Q: The target is a DUF370 domain-containing protein from Acidaminococcus, with this sequence: MYLHVGNNYVVRCDEIIGIFDIRNKRTNIYRFFLKPRLGTDQVIDLTGDFPAASCVVTRDKIILSGISSRTLRKR

The starting binder is a nanobody, and both chains are numbered sequentially: EVQLVESGGGLVQAGGSLRLSCAASGFSIINYFIDWYRQAPGKQRVVVASILIGGRAIYSNSVKGRFTISRDNAKNTVYLQMNSLKPEDTAVYYCAAQFLNQQTQKLEPYWGQGTQVTVSS

Co-folded model of the target and the binder:
């Protein structure tokens, strides 16, 4: 089973560790997990010019998506 | 009582090698993202290497091909092998364990005290 996370990108559902809301930049997930990695190759950015809404974390990938975490969790 | 203890730092000449260790207690490292950060004098702390829960290693461009992150699950320890060291690698190196709580959808970070690495020219 695969989840579409934007920009025609899919991840295996059984590899997903979590789907996090990153719109609030004061959260621990943004400040201590995501922000330090934005200057590296560690993050797959699917947002292009759109605002990032969620961070999809798998066992081997860190993905920025323009799709909200609420929307992704419902799929 | 979660604890991360870095070791293996020191003074080394350019071109040399060091191996840093991050020994964890109070949790199992296989369930965490483990990062090595560094902070050079007057600079922000930046991530240089990470080992993901699935075991995949990811590196910043500045250390690719020179640094290798690994873990020993039996010893509950993460390593950073640093080869071909350069003076610009001089920094305090920190390990961090990132617990991504799936129930609460929140991050619970834990940090070590840091270990100094100094690379002389």
């Amino acid at each position: 089973m695969y989840l579409h996370v934007g920009n025609n990108y899919v991840v295996r559902c059984d590899e997903i560790i979590g789907i996090f809301d990153i719109r609030n930049k004061r959260t621990n997930i943004y400040r201590f997990f995501l922000k330090p990695r934005l200057g590296t190759d560690q993050v797959i950015d699917l947002t292009g010019d759109f605002p990032a809404a969620s961070c999809v974390v798998t066992r081997d990938k860190i993905i920025l998506s323009g799709i909200s975490s609420r929307t992704l969790r419902k799929r | 009582e979660v604890q991360l203890v870095e070791s293996g730092g020191g003074l080394v000449q350019a071109g040399g090698s060091l191996r840093l260790s991050c020994a964890a207690s109070g949790f199992s490292i296989i369930n965490y993202f483990i990062d090595w950060y560094r902070q050079a004098p007057g600079k922000q702390r930046v991530v240089v290497a990470s080992i993901l829960i699935g075991g995949r290693a990811i590196y910043s461009n500045s250390v690719k091909g020179r640094f290798t992150i690994s873990r020993d699950n039996a010893k509950n320890t993460v390593y950073l092998q640093m080869n071909s060291l350069k003076p610009e690698d001089t920094a305090v190196y920190y390990c961090a364990a990132q617990f991504l709580n799936q129930q609460t959808q929140k991050l619970e970070p834990y940090w070590g005290q840091g270990t100094q690495v100094t690379v002389s020219s």

What does the site look like?

A: All structures and binding effects here are computed, with no experimental measurements behind them. The target offers a hydrophobic patch, formed by helical Ile29, Phe32 and Phe33 and strand residues Ile17, Phe20 and Val57, along with charged Arg37, Asp41, Asp60 and Arg73. The binder's CDR1 and CDR3 cover the patch, while CDR2 meets the loops around target Gln42 and Asp60. Each design is compared with the template, meaning the best design so far.

Q: In which direction do Asp35Glu and Gln102Met together push binding?

A: Downward, the prediction says. In the template, binder Asp35 in CDR1 forms a salt bridge with target Arg37, and Gln102 in CDR3 hydrogen-bonds to the backbone of target Ile17. Glutamate lengthens the acid and methionine removes the amide, but the variant has no reliable modelled placement, and neither edit can be singled out.

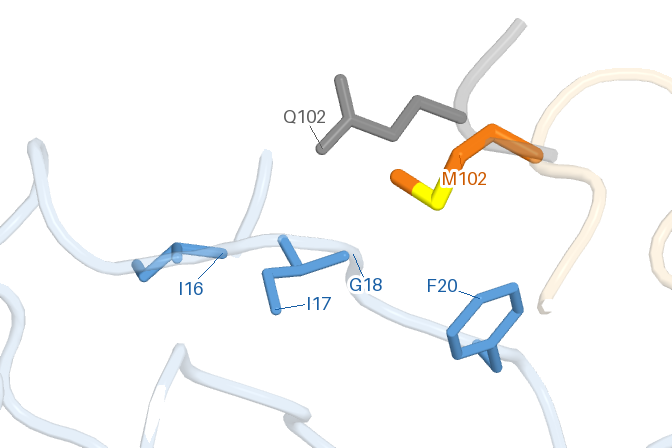
Gln102Met near target Ile16, Ile17, Gly18 and Phe20, with the old side chain gray, the new one orange and target residues blue. The close-ups each come from a single predicted structure, whose polar contacts are dashed; only those that persist from model to model count as bonds in the text.

Q: Would you keep the Gln105Tyr variant or drop it?

A: Drop it; predicted binding suffers. Binder Gln105 in CDR3 lies against target Arg73 and hydrogen-bonds to it. A bulky ring may not fit that polar spot, though the new complex is too uncertain to show this.

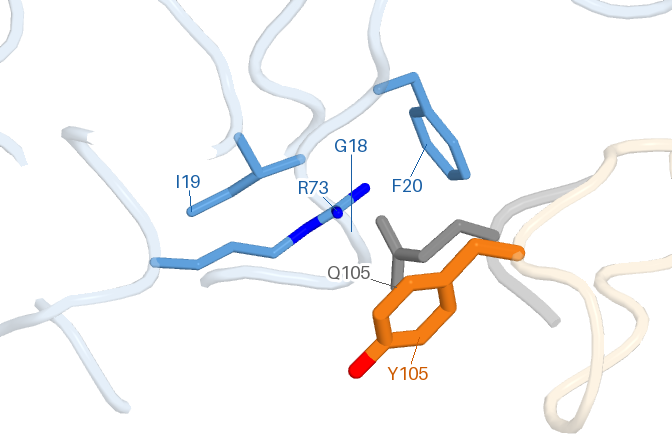
Gln105Tyr with target Gly18, Ile19, Phe20 and Arg73.

Q: Should Asp35Asn bind worse than the template?

A: No, it is expected to bind about the same. The salt bridge to target Arg37 becomes a hydrogen bond, suggesting that a neutral partner can serve this arginine. The template keeps its aspartate.

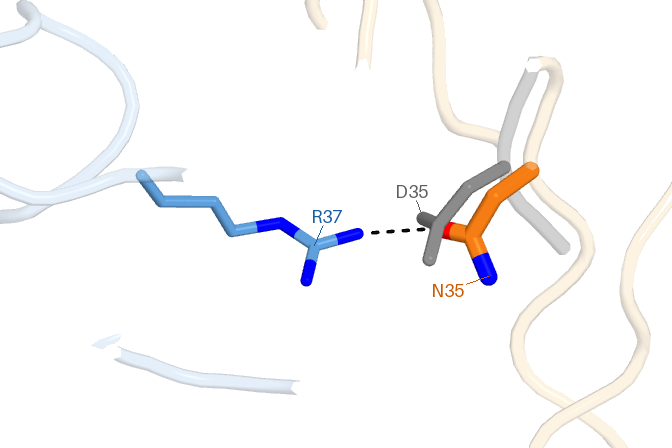
Asp35Asn beside target Arg37.

Q: Is the binder's Phe33Trp variant predicted to bind more strongly?

A: No, it appears to bind more weakly. Binder Phe33 in CDR1 nestles against the target's Phe33, Val57 and Ile62. Tryptophan may be too large for that space, but no dependable structure emerges to confirm it.

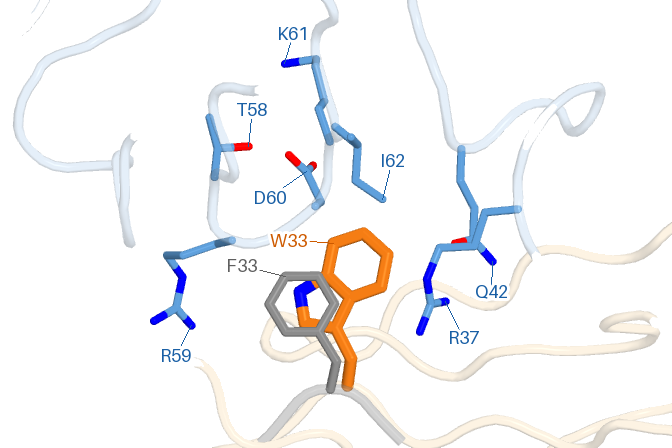
Binder Phe33Trp with target Arg37, Gln42 and Thr58 through Ile62.

Q: I only have budget for variants that improve binding. Does Leu107Phe qualify?

A: It doesn't; computed binding is flat. Either side chain at this CDR3 position touches target Asn28, Ile29, Phe32 and Phe33, so leucine seems to cover the helix adequately already.

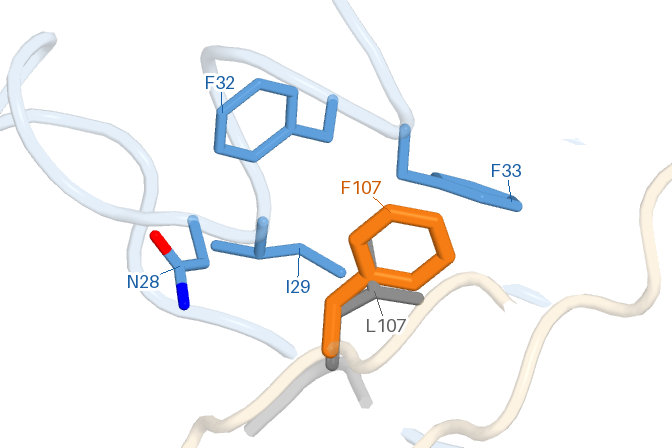
Leu107Phe with target Asn28, Ile29, Phe32 and Phe33.

Q: Which way does Gln102Asp move binding?

A: Upward in the prediction, and this design becomes the template. Glutamine hydrogen-bonds to the backbone of target Ile17. Aspartate instead rests against target Gly18, bonds to the Ile19 backbone and forms a salt bridge with Arg73. A short acid plausibly suits a strand edge with a positive charge nearby. Binder Gln105 also gains a bond to the backbone of target Asp21.

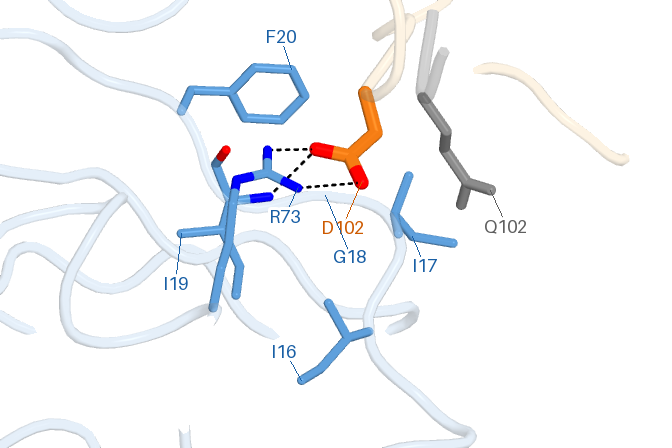
Gln102Asp with target Ile16 through Phe20 and Arg73.

Q: Would you keep or drop Pro109Leu?

A: Keep it; predicted binding improves greatly, and the edit joins Asp102 in the template. This CDR3 proline touches target Phe32 in the starting design but has no consistent contact once Asp102 is in place. Leucine settles against that ring. Its longer hydrophobic side chain probably helps, and removing proline may also free the backbone.

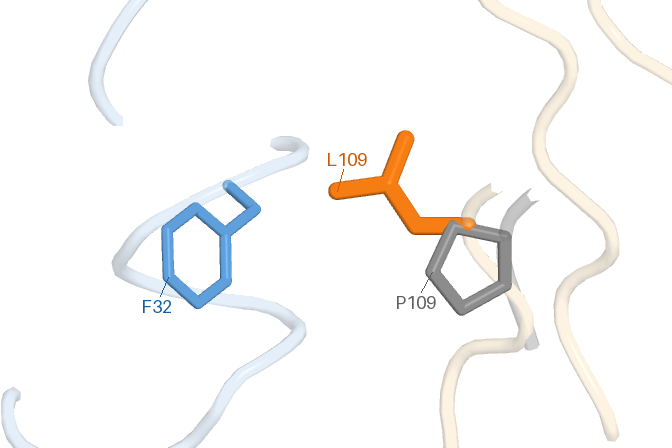
Pro109Leu beside target Phe32.

Q: Should Gly54Asp bind worse than the template?

A: Yes, it is expected to bind worse. This CDR2 position keeps its backbone hydrogen bond with target Arg59, but the added acid sits close to target Asp60, where repulsion is a likely cost. Binder Ser50 also loses its bonds to target Arg37 and Gln42.

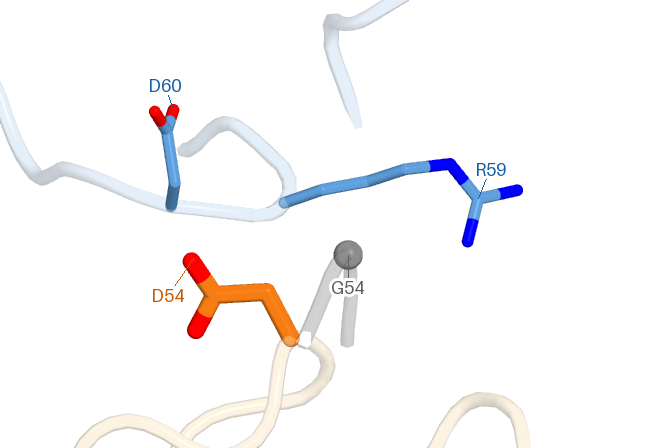
Gly54Asp with target Arg59 and Asp60.

Q: Is the design with Arg56His and Ile58Ser predicted to bind more strongly?

A: Yes, it appears to, and both CDR2 edits enter the template. Binder Arg56 contacts only target Asp60. Histidine retains the bond to that residue's backbone and adds hydrogen bonds with target Asp41 and Gln42. Binder Ile58 merely leans on target Gln42, whereas serine hydrogen-bonds to it and touches Thr40.

This polar network seems to outweigh the losses, which include a salt bridge between binder Lys64 and target Asp41. The credit cannot be divided between the edits.

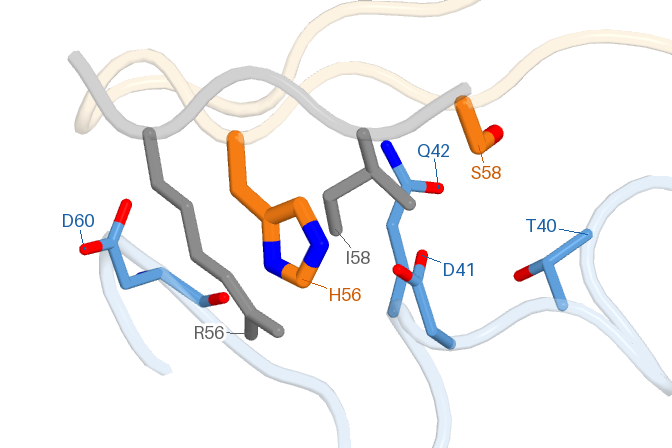
Arg56His and Ile58Ser with target Thr40, Asp41, Gln42 and Asp60.

Q: Does Leu109Asn earn a place in a budget reserved for improvements?

A: It doesn't; modelled binding is about level, so leucine stays. Asparagine only grazes target Phe32, but binder Leu107 now meets that ring and may compensate. Hydrophobic contact from position 109 thus looks dispensable, and leucine's earlier gain may owe much to removing proline.

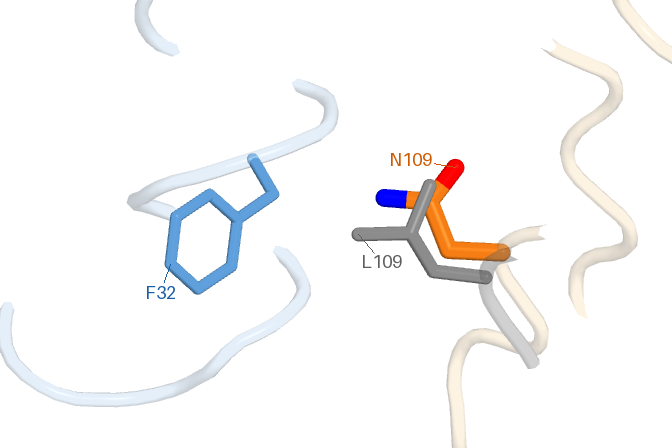
Leu109Asn beside target Phe32.

Q: In which direction do Ser50His and His56Thr push binding?

A: Downward, as computed. In CDR2, binder position 50 trades its hydrogen bond to target Gln42 for a bond to the Pro36 backbone and contact with Pro36 and Arg37. Binder Thr56 keeps only a backbone bond with target Gln42, giving up Asp41 and Asp60. The thinner loop network may explain the drop, though neither edit is isolated.

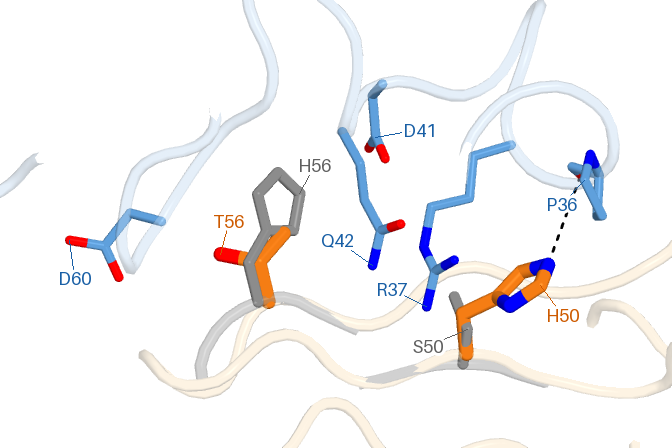
Ser50His and His56Thr with target Pro36, Arg37, Asp41, Gln42 and Asp60.

Q: Would you keep or drop Asp35Trp with His56Tyr?

A: Either way; predicted binding hardly shifts, and the template stands. Tryptophan replaces the salt bridge by lying against target Pro36 and Arg37. Tyrosine preserves histidine's bonds with target Asp41 and Gln42 but loses Asp60. Both may be tolerated, or one may offset the other.

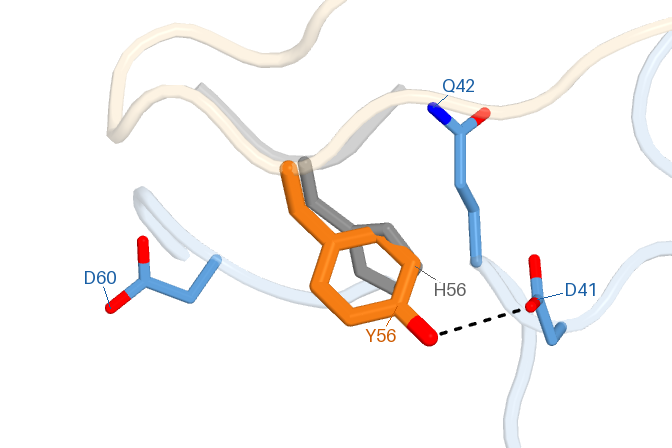
His56Tyr with target Asp41, Gln42 and Asp60.

Q: Should Leu100Asn bind worse than the template?

A: Yes, the prediction is worse. Binder Leu100 in CDR3 sits among target Phe20, Ile29, Phe33 and Val57. Asparagine no longer reaches that valine, and burying a polar amide among nonpolar side chains is probably costly.

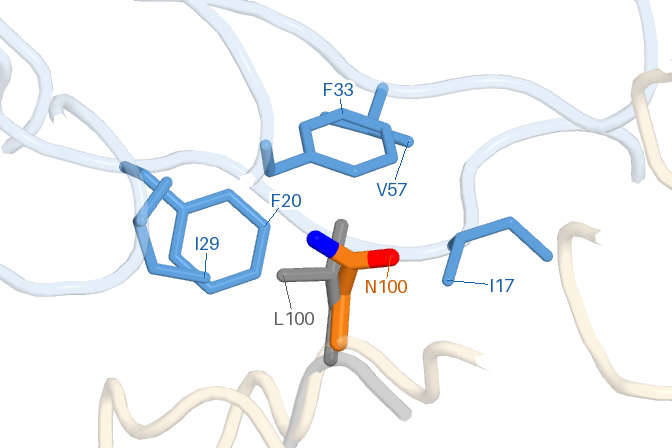
Leu100Asn with target Ile17, Phe20, Ile29, Phe33 and Val57.

Q: Is Asn101Pro predicted to bind more strongly?

A: No, it appears weaker. Both residues only brush target Phe20, so direct contacts don't explain the result. Proline may distort CDR3 between binder Leu100 and Asp102.

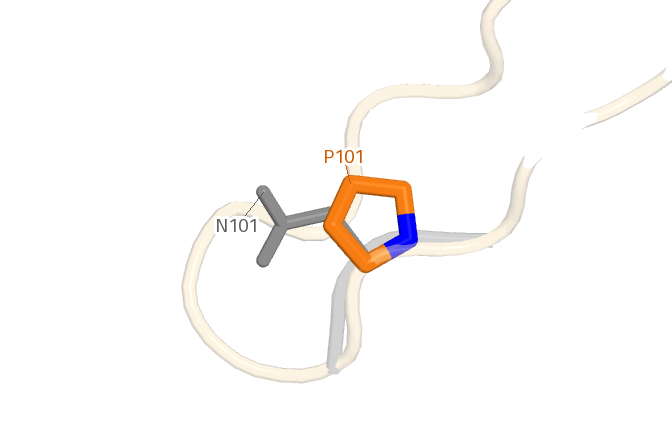
Asn101Pro, with no target residue close enough to be drawn.

Q: If I can fund only improvements, does Gly55Asn with Gln105Trp qualify?

A: It doesn't; computed binding goes down. Binder position 55 in CDR2 scarcely reaches target Asp60 either way. Tryptophan lies against target Phe20 and Arg73 but lacks glutamine's hydrogen bonds to Arg73 and the Ile19 backbone. Binder Asp102 also loses its hold on target Gly18 and Ile19. Disruption along this strand is a plausible cause, although replacing glycine could contribute.

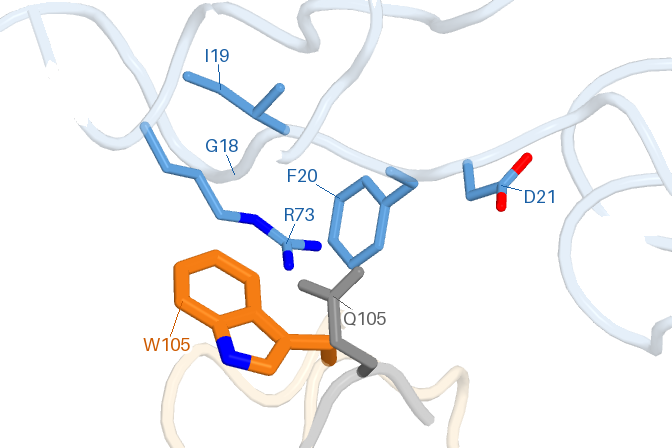
Gln105Trp with target Gly18 through Asp21 and Arg73.

Q: Where do Ala57Thr and Lys106Arg push binding?

A: Nowhere; the prediction stays about put, as does the template. Before and after, binder position 57 in CDR2 only skims target Asp41 and Gln42, and position 106 in CDR3 hardly meets target Ile29. Both seem peripheral.

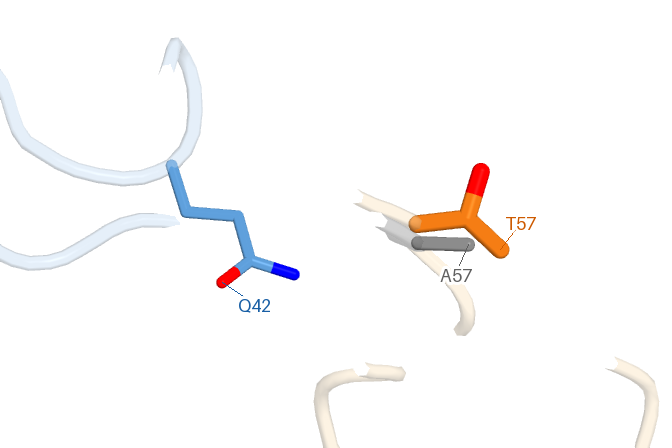
Ala57Thr beside target Gln42.

Q: Would you keep or drop Gln98Trp with Gln105Arg?

A: Drop it; predicted binding suffers badly. Binder Gln98 in CDR3 hydrogen-bonds to the backbone of target Phe32, while tryptophan contacts the target's Phe32 and Phe33 without that bond. Binder Arg105 gives up glutamine's hydrogen bonds and brings a positive charge close to target Arg73. Binder Leu100 also loses target Val57, and binder Leu109 loses target Phe32. Repulsion and crowding could both contribute.

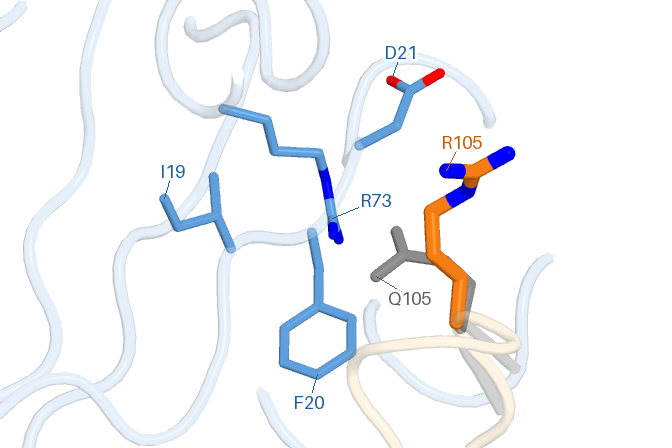
Gln105Arg with target Ile19, Phe20, Asp21 and Arg73.

Q: Should Leu52Ile bind worse than the template?

A: Yes, it is expected to. Binder Leu52 in CDR2 touches target Gln42, Asp60 and Lys61, and isoleucine misses the lysine. Binder Ile53 also loses its backbone bond with target Arg59, and binder His56 lets go of target Asp60. Branching nearer the backbone may nudge the loop out of position.

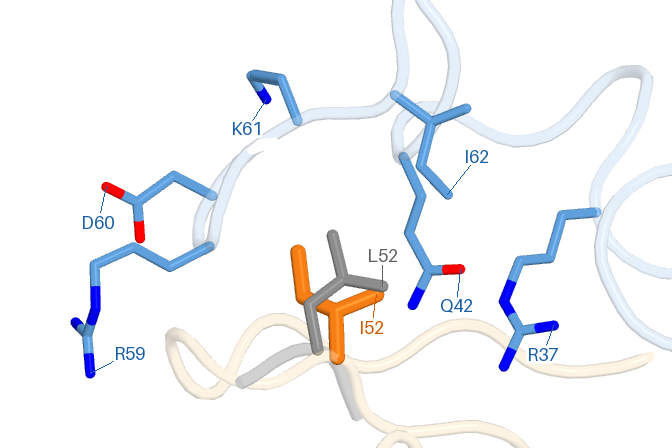
Leu52Ile with target Arg37, Gln42 and Arg59 through Ile62.

Q: Which design comes out best overall?

A: The one carrying Arg56His, Ile58Ser, Gln102Asp and Pro109Leu. It is predicted to bind far better than the start, with a confidently modelled interface. Its sequence is: EVQLVESGGGLVQAGGSLRLSCAASGFSIINYFIDWYRQAPGKQRVVVASILIGGHASYSNSVKGRFTISRDNAKNTVYLQMNSLKPEDTAVYYCAAQFLNDQTQKLELYWGQGTQVTVSS

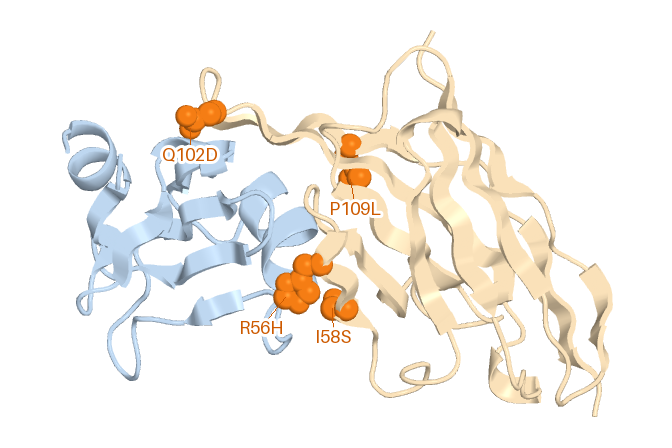
The final complex, with the target pale blue, the binder pale orange and side chains that differ from the start as orange spheres.

Q: What does this target want from a binder?

A: The predictions favor a fitted hydrophobic centre with polar edges. Binder Phe33 and Leu100 cover the target's nonpolar patch, while binder Leu107 and Leu109 line its helix. Phenylalanine serves about equally at 107, as does asparagine at 109.

Beside target Ile19 and Arg73, they favor binder Asp102 and Gln105, both hydrogen-bonding to the strand, although the aspartate's salt bridge is absent from the final model. Against the target's loops, they favor binder Leu52, Gly54 and the polar pairing of His56 with Ser58. Binder position 35 does not appear to need a charge.

They disfavor like charges near target Asp60 or Arg73 and, in the binder, proline at 101 or 109, tryptophan at 33, large rings at 105, asparagine at 100 and isoleucine at 52.